Designing a minibinder against a Rossmann-like domain-containing protein

The target is a Rossmann-like domain-containing protein from Corynebacterium renale.

Target sequence: MNIAVATSEHADGSLAETLADLLGHAGHDVHTIPVQELQHAEDLRHTQALILVTADAELPDVAAHISDLARPGLIVAHTSLWHSFQVLDDAEVAGALVGSLAPIGDDTWAIDGANELITTILELLVGELKCNFVELEPAERRIAVSRRVWHGLSRAVARRADPSVHVPALPWVGDLDVYVNSFPEGDHLVKDLTTLIGMVAAWNGDADAELWALGRDF

Starting binder: FFDDVEDLEFLLDEEDLENLRLMKAFFKANKDDDEYKLLKKLFMSFLEYMLDQYFEGNDDDDYDDDDQ

This is the structural model for those sequences.
Amino acid sequence: MNIAVATSEHADGSLAETLADLLGHAGHDVHTIPVQELQHAEDLRHTQALILVTADAELPDVAAHISDLARPGLIVAHTSLWHSFQVLDDAEVAGALVGSLAPIGDDTWAIDGANELITTILELLVGELKCNFVELEPAERRIAVSRRVWHGLSRAVARRADPSVHVPALPWVGDLDVYVNSFPEGDHLVKDLTTLIGMVAAWNGDADAELWALGRDF
Amino acid sequence: FFDDVEDLEFLLDEEDLENLRLMKAFFKANKDDDEYKLLKKLFMSFLEYMLDQYFEGNDDDDYDDDDQ
Repeated sequence: MNIAVATSEHADGSLAETLADLLGHAGHDVHTIPVQELQHAEDLRHTQALILVTADAELPDVAAHISDLARPGLIVAHTSLWHSFQVLDDAEVAGALVGSLAPIGDDTWAIDGANELITTILELLVGELKCNFVELEPAERRIAVSRRVWHGLSRAVARRADPSVHVPALPWVGDLDVYVNSFPEGDHLVKDLTTLIGMVAAWNGDADAELWALGRDF
Repeated sequence: FFDDVEDLEFLLDEEDLENLRLMKAFFKANKDDDEYKLLKKLFMSFLEYMLDQYFEGNDDDDYDDDDQ
């Protein structure tokens, strides 16, 4: 399949390289292109699948831009853990098959598609990466990521009880703002979780996470 | 939830359960320290959220156990 991996400036370049390499190794014709270089529908003329690797904050604007270039039968998938496939609704109106696939760790990808056809296509692609998949809606993705956050935080506290406990860097997936903002508006857990992250960050000497937590309490 | 950490095997893997056992002992040994009381409350709040999300959150709303 002719696959374009479109990247934004603030994207995870490691993810884009990994996707392009693994899909190319699986036998697809893959090229990486900066998303800003996609200006006209002709730029996608030979593309059968477009995989968007963007920062989460950029994805809504990128999706709107891609909707102007979409055509019937174009596969469009994003790689955000946090956005639903519905961020691509305007591209779907133009006839694209829309979905999302995002790594959640342990060689496993979360998949969510607008219909069974795109979901099956994305599952087949992940299988070609020799990875596992699980069908997860955005809320279910949040619990999967929450377990990873719990793991990092719990090890940091366990180290206070037993100094021999090894604590890796706190395993954040994406931007802490994106994770915390995925909670319902006005949810008191957001404040509690921010406080917890800040306390644990201070204990571990993680200045970036500690500063982040202080900035959220304006 | 701290009474029997093995009841959480459906949510937490073995490494997380071991961390929870250490945390339980730590909070018990430091139950009078105000900083660790706050930390325990915050962890319990996060654990309750994860349980609610695992069960689709259809029992009570996220409990706001404080006031009334």

All structures and effects on binding here are computational predictions, not measurements.

1. The starting binder is the first parent, the design to beat. Its D16 hydrogen-bonds to target H151 and touches W150, while its M50 lies against target I143, S146, R147 and W150. What follows from D to Y at position 16 and M to Q at position 50? Result: Computed binding goes down, and the parent stays. The mutant cannot be placed reliably; a lost hydrogen bond or poorer nonpolar packing may be responsible.

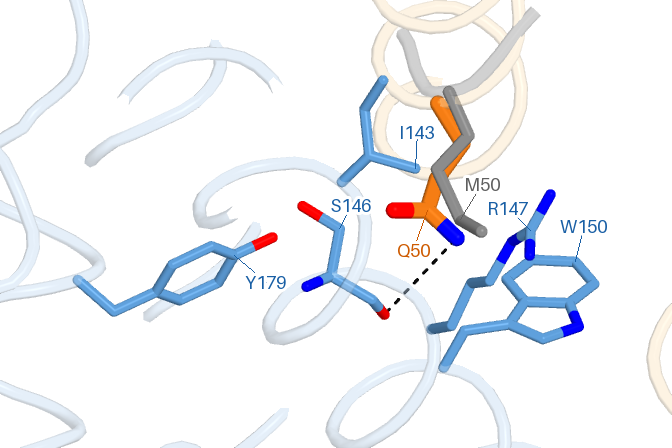
M to Q at position 50 near target I143, R147 and W150, with the old side chain gray, the new one orange and target residues blue. Here and below, any dashes link polar atoms that lie close in one sampled model; a bond that most other predictions lack is treated as absent in the text.

2. Binder E15 forms a salt bridge with target R155 and touches H151; binder E35 meets target M199. How do E to M at position 15 and E to D at position 35 fare? Result: Both are discarded as computed binding goes down, with no dependable structure. Methionine cannot keep the salt bridge, and aspartate may fall short of target M199.

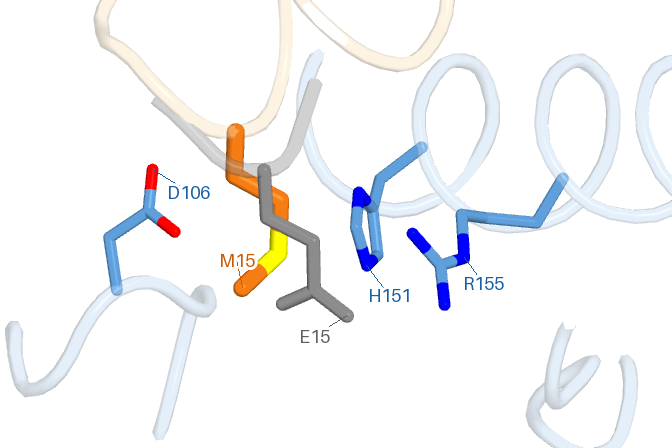
E to M at position 15, beside target H151 and R155.

3. Binder F27 grazes target V157, and binder L42 rests on target D192, T195 and L196. What happens with F to I at position 27 and L to D at position 42? Result: Computed binding goes down sharply, so the parent stands. The binder's placement is uncertain, but target D192 could repel the new aspartate.

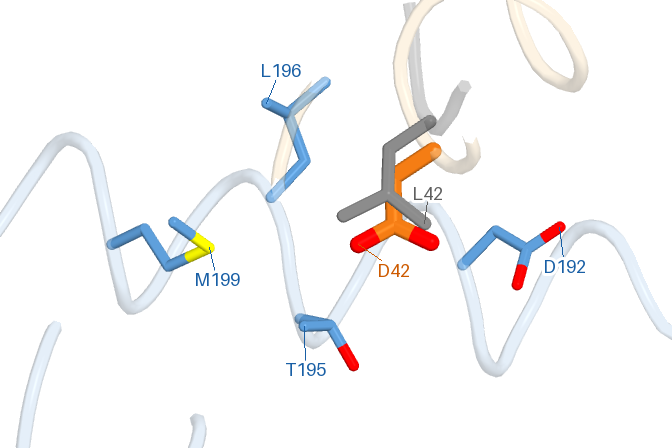
L to D at position 42, with target D192, T195 and L196.

4. Binder L39 contacts target V157, M199 and W203, while binder Y49 contacts target F183 and L189. What about L to D at position 39 and Y to F at position 49? Result: The pair sends computed binding far down and is dropped. No trustworthy complex emerges. Burying a charge seems costlier than losing a hydroxyl, though neither is tested alone.

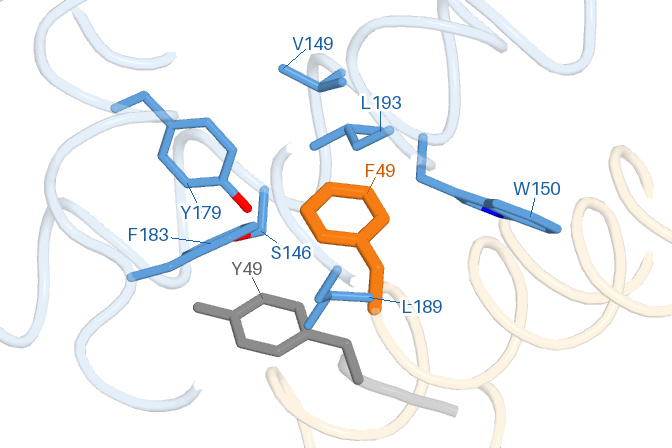
Y to F at position 49, near target F183 and L189.

5. Binder L22 touches target A158; binder Y36 hydrogen-bonds to target R160 and leans on W203. What comes of L to P at position 22 and Y to N at position 36? Result: Computed binding goes down, the arrangement is unclear, and the parent remains. Proline may distort the binder's second helix, and asparagine may be too short to replace tyrosine.

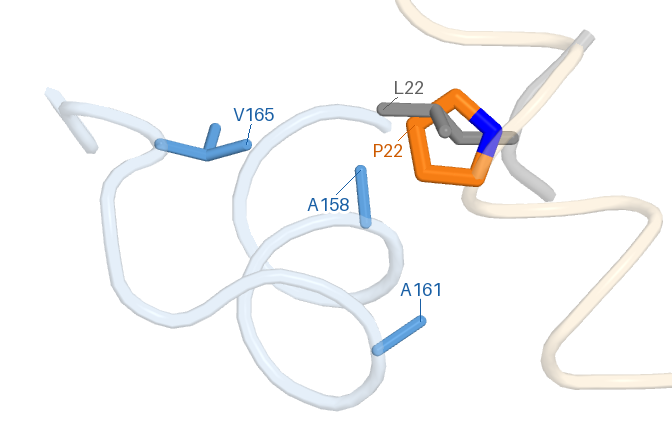
L to P at position 22, by target A158 and A161.

6. Binder D13, in a loop, brushes target R147, and binder L47 sits against target W150. What do D to K at position 13 and L to R at position 47 do? Result: Computed binding goes down, and neither is kept. Binder K13 gains a salt bridge to target D106 and binder R47 still meets target W150, but binder E15 leaves target H151. Putting a charge into nonpolar packing may outweigh the new bridge.

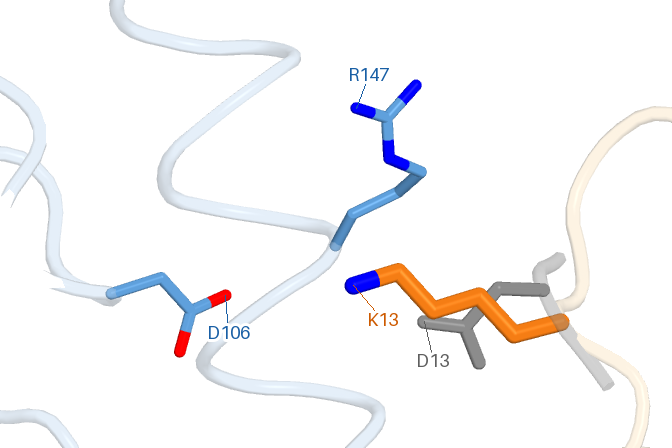
D to K at position 13, with target D106 and R147.

7. Binder L39 lies on target V157, M199 and W203, and binder F43 nestles among target W150, L153, S154, V157 and L196. How does the design respond to L to D at position 39 and F to Y at position 43? Result: With computed binding down and no reliable placement, the parent holds. Both mutations bring polar groups to a largely hydrophobic surface, probably a poor match.

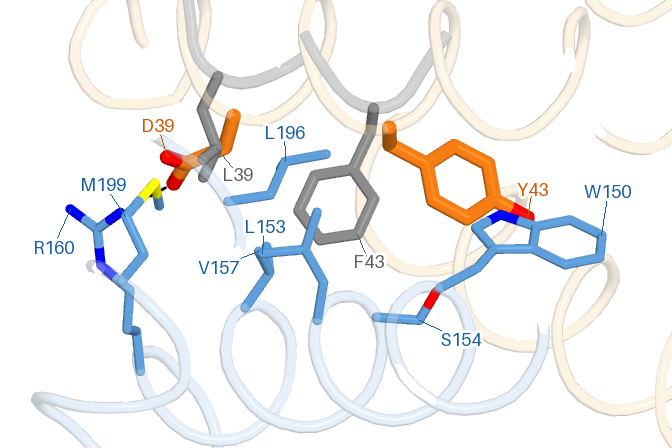
L to D at position 39 and F to Y at position 43, among target W150, V157, L196 and M199.

8. Binder N19 hydrogen-bonds to target S154 and touches R155 and A158; binder F43 fills the patch around target L153 and V157. What is the effect of N to K at position 19 and F to Q at position 43? Result: Computed binding goes down steeply, and the pair is set aside. The geometry is unresolved, but lysine may repel target R155, and glutamine lacks the ring's packing surface.

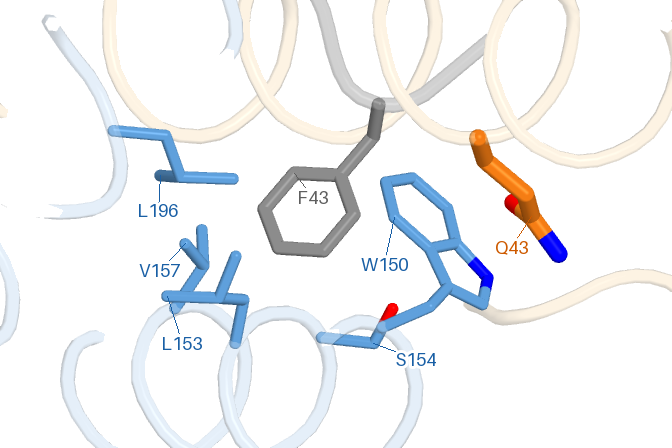
F to Q at position 43, facing target W150, L153 and V157.

9. Two binder loop residues contribute little contact: L12 skims target R147 and W150, and N58 has no consistent partner. What follows L to F at position 12 and N to Y at position 58? Result: Computed binding goes up greatly, making this the parent. Binder F12 settles against target W150, and binder N19 gains a hydrogen bond to target R155. Binder Y58 finds no lasting contact, so aromatic packing at position 12 is a plausible explanation, though it is not isolated.

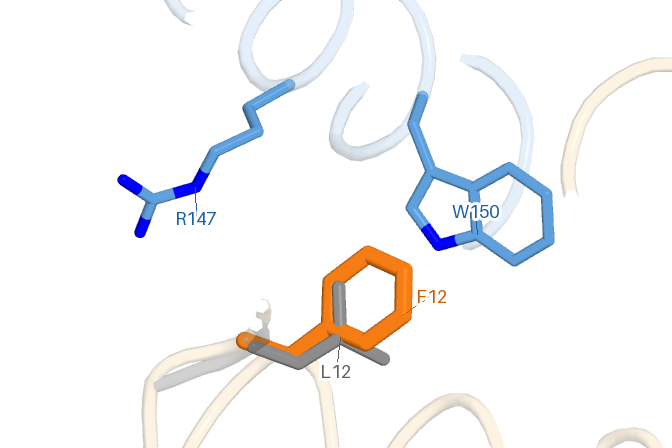
L to F at position 12, beside target R147 and W150.

10. Binder F12 now touches target W150, and binder F46 sits among target S146, V149, W150, L153 and L193. How do F to I at position 12 and F to W at position 46 compare? Result: Computed binding goes far down, leaving the parent in place. No bound arrangement is convincing. Isoleucine gives up the aromatic contact, and tryptophan may overfill the pocket.

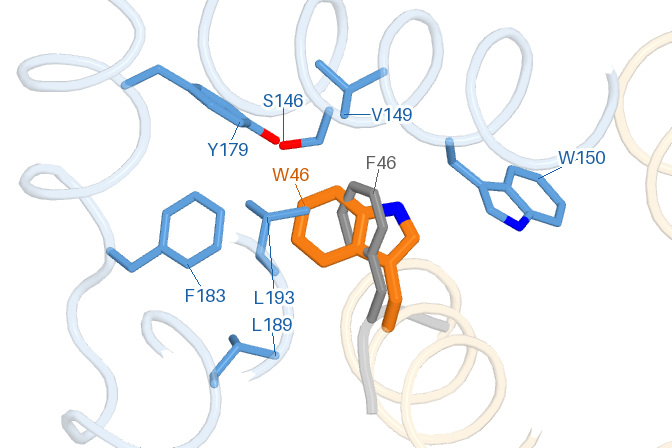
F to W at position 46, among target V149, W150 and L193.

11. Binder M23 contacts target S154 and V157, while binder F46 occupies the pocket by target V149 and L193. What about M to L at position 23 and F to Y at position 46? Result: The mutations take computed binding sharply down and are rejected. Binder L23 keeps those contacts and adds target A158; binder Y46 hydrogen-bonds to target Y179 and the S146 backbone. Binder F26 loses target R160. These contacts do not readily explain so large a drop.

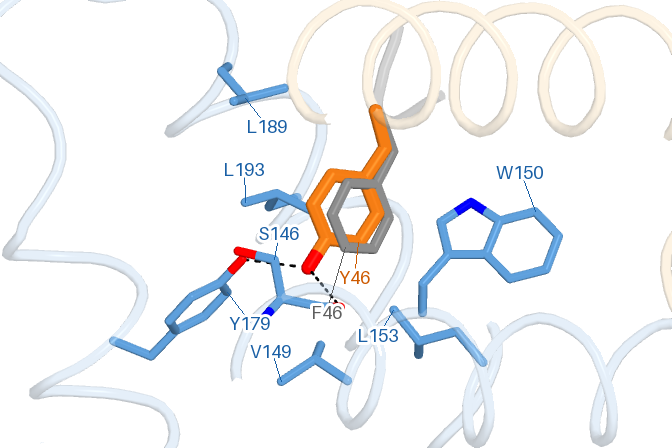
F to Y at position 46, with target S146, W150 and Y179.

12. Binder L11 touches target R147 and shares a backbone hydrogen bond with it; binder Y49 covers target F183 and L189. What happens with L to D at position 11 and Y to Q at position 49? Result: Computed binding goes down heavily, and the parent is retained. Without a credible structure, lost hydrophobic packing is only a likely cause.

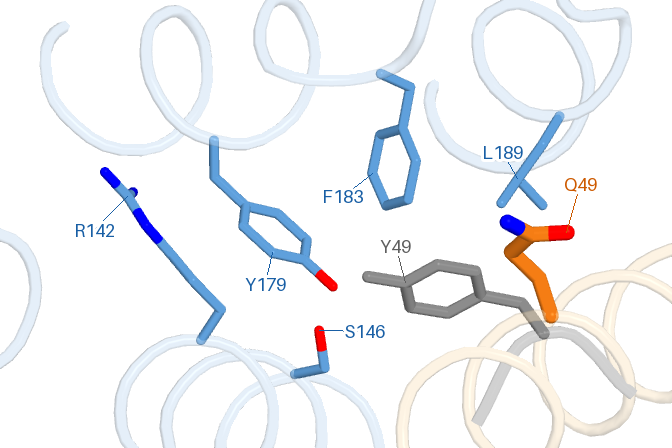
Y to Q at position 49, near target R142, F183 and L189.

13. Binder L20 meets target W150, and binder F26 spans target V157, R160 and A161. What comes of L to M at position 20 and F to L at position 26? Result: Neither survives, as computed binding goes far down. Binder M20 keeps target W150, but binder L26 reaches only target A158. The binder shifts, losing its F12 packing and E15 salt bridge, which suggests that the original side chains help position the second helix.

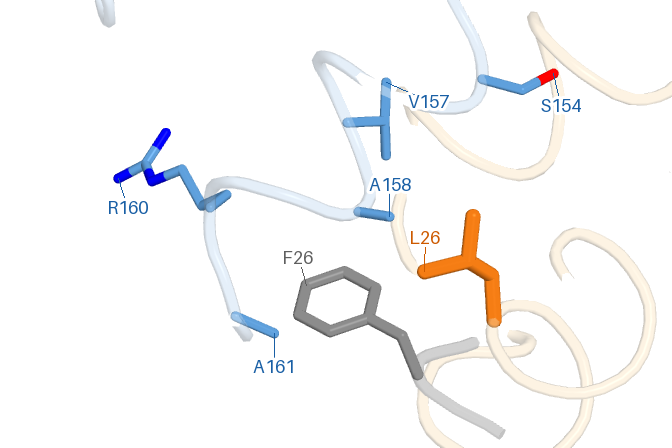
F to L at position 26, by target V157, A158, R160 and A161.

14. Binder Q53 rests on target I143, while binder G57 makes no stable contact. What do Q to E at position 53 and G to T at position 57 bring? Result: Computed binding goes up, and this design becomes the parent. Binder E53 retains target I143, binder T57 reaches target A139 and I143, and binder Y58 now hydrogen-bonds to target E140. Extending the interface at the third helix's end probably helps, though neither mutation can take sole credit.

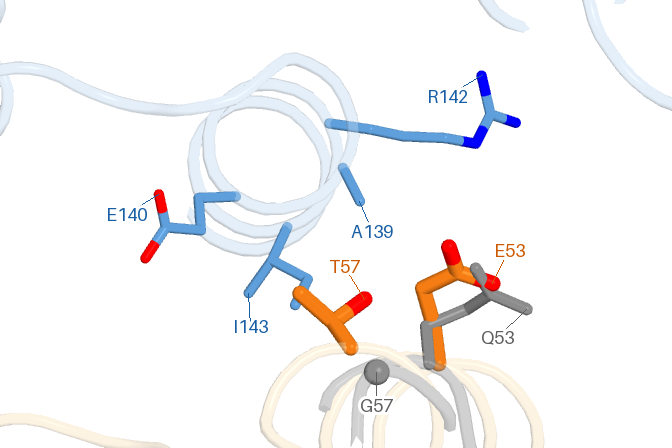
Q to E at position 53 and G to T at position 57, with target A139, E140 and I143.

15. Binder E15 pairs with target R155 and touches H151; binder L42 lies on target D192, T195 and L196. How do E to Y at position 15 and L to I at position 42 fare? Result: Computed binding goes down by a wide margin, so both are dropped. Binder Y15 touches target R155 without a salt bridge. Binder I42 keeps leucine's partners, but binder S45 trades its hydrogen bond with target D192 for one with H188. Lost charge pairing and altered helix packing may both contribute.

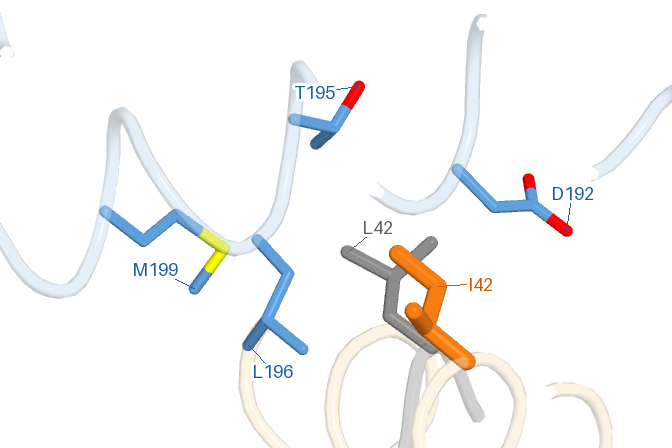
L to I at position 42, against target D192, T195 and L196.

16. Binder L39 touches target M199 and W203, and binder F43 contacts target W150, L153, S154, V157 and L196. What follows L to W at position 39 and F to A at position 43? Result: The parent stays, because computed binding goes down. Binder W39 spreads onto target L153, V157, L196 and V200, while binder A43 keeps only target W150. The larger neighbor apparently cannot make up for the missing ring.

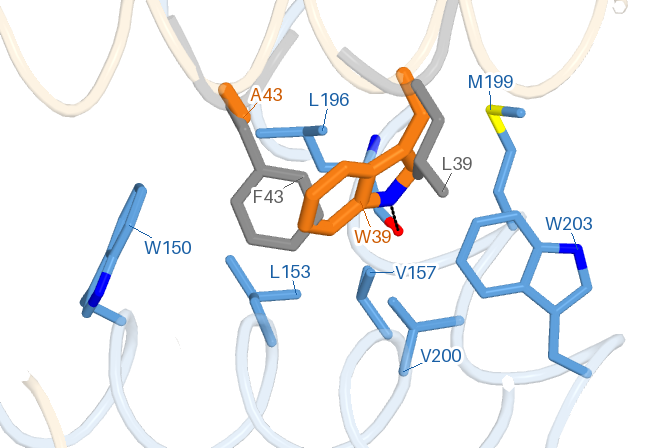
L to W at position 39 and F to A at position 43, among target W150, L153, L196 and W203.

The best design comes from round 14 and carries F12, E53, T57 and Y58. Its computed binding is far above the starting binder's, and its interface is predicted with confidence.

Final binder: FFDDVEDLEFLFDEEDLENLRLMKAFFKANKDDDEYKLLKKLFMSFLEYMLDEYFETYDDDDYDDDDQ

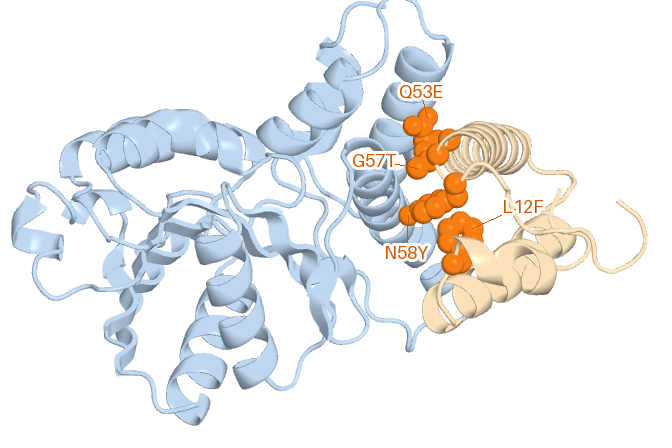
The final complex, with the target pale blue, the binder pale orange and side chains that differ from the start as orange spheres.

The predictions favor a hydrophobic binder face centered on target W150. Binder F43 and F46 form its core, surrounded by aliphatic side chains at positions 20, 23, 39, 42, 47 and 50 and aromatic rings at 12, 26 and 49. At the rim, they favor binder E15 and N19 facing target R155, binder D16 facing target H151, and binder T57 and Y58 reaching target A139, E140 and I143. Since mutations come in pairs, these individual preferences are inferences. The predictions disfavor charges within the hydrophobic face, proline in the second helix, loss of the E15 salt bridge, and replacement of the core phenylalanines, even by other aromatics.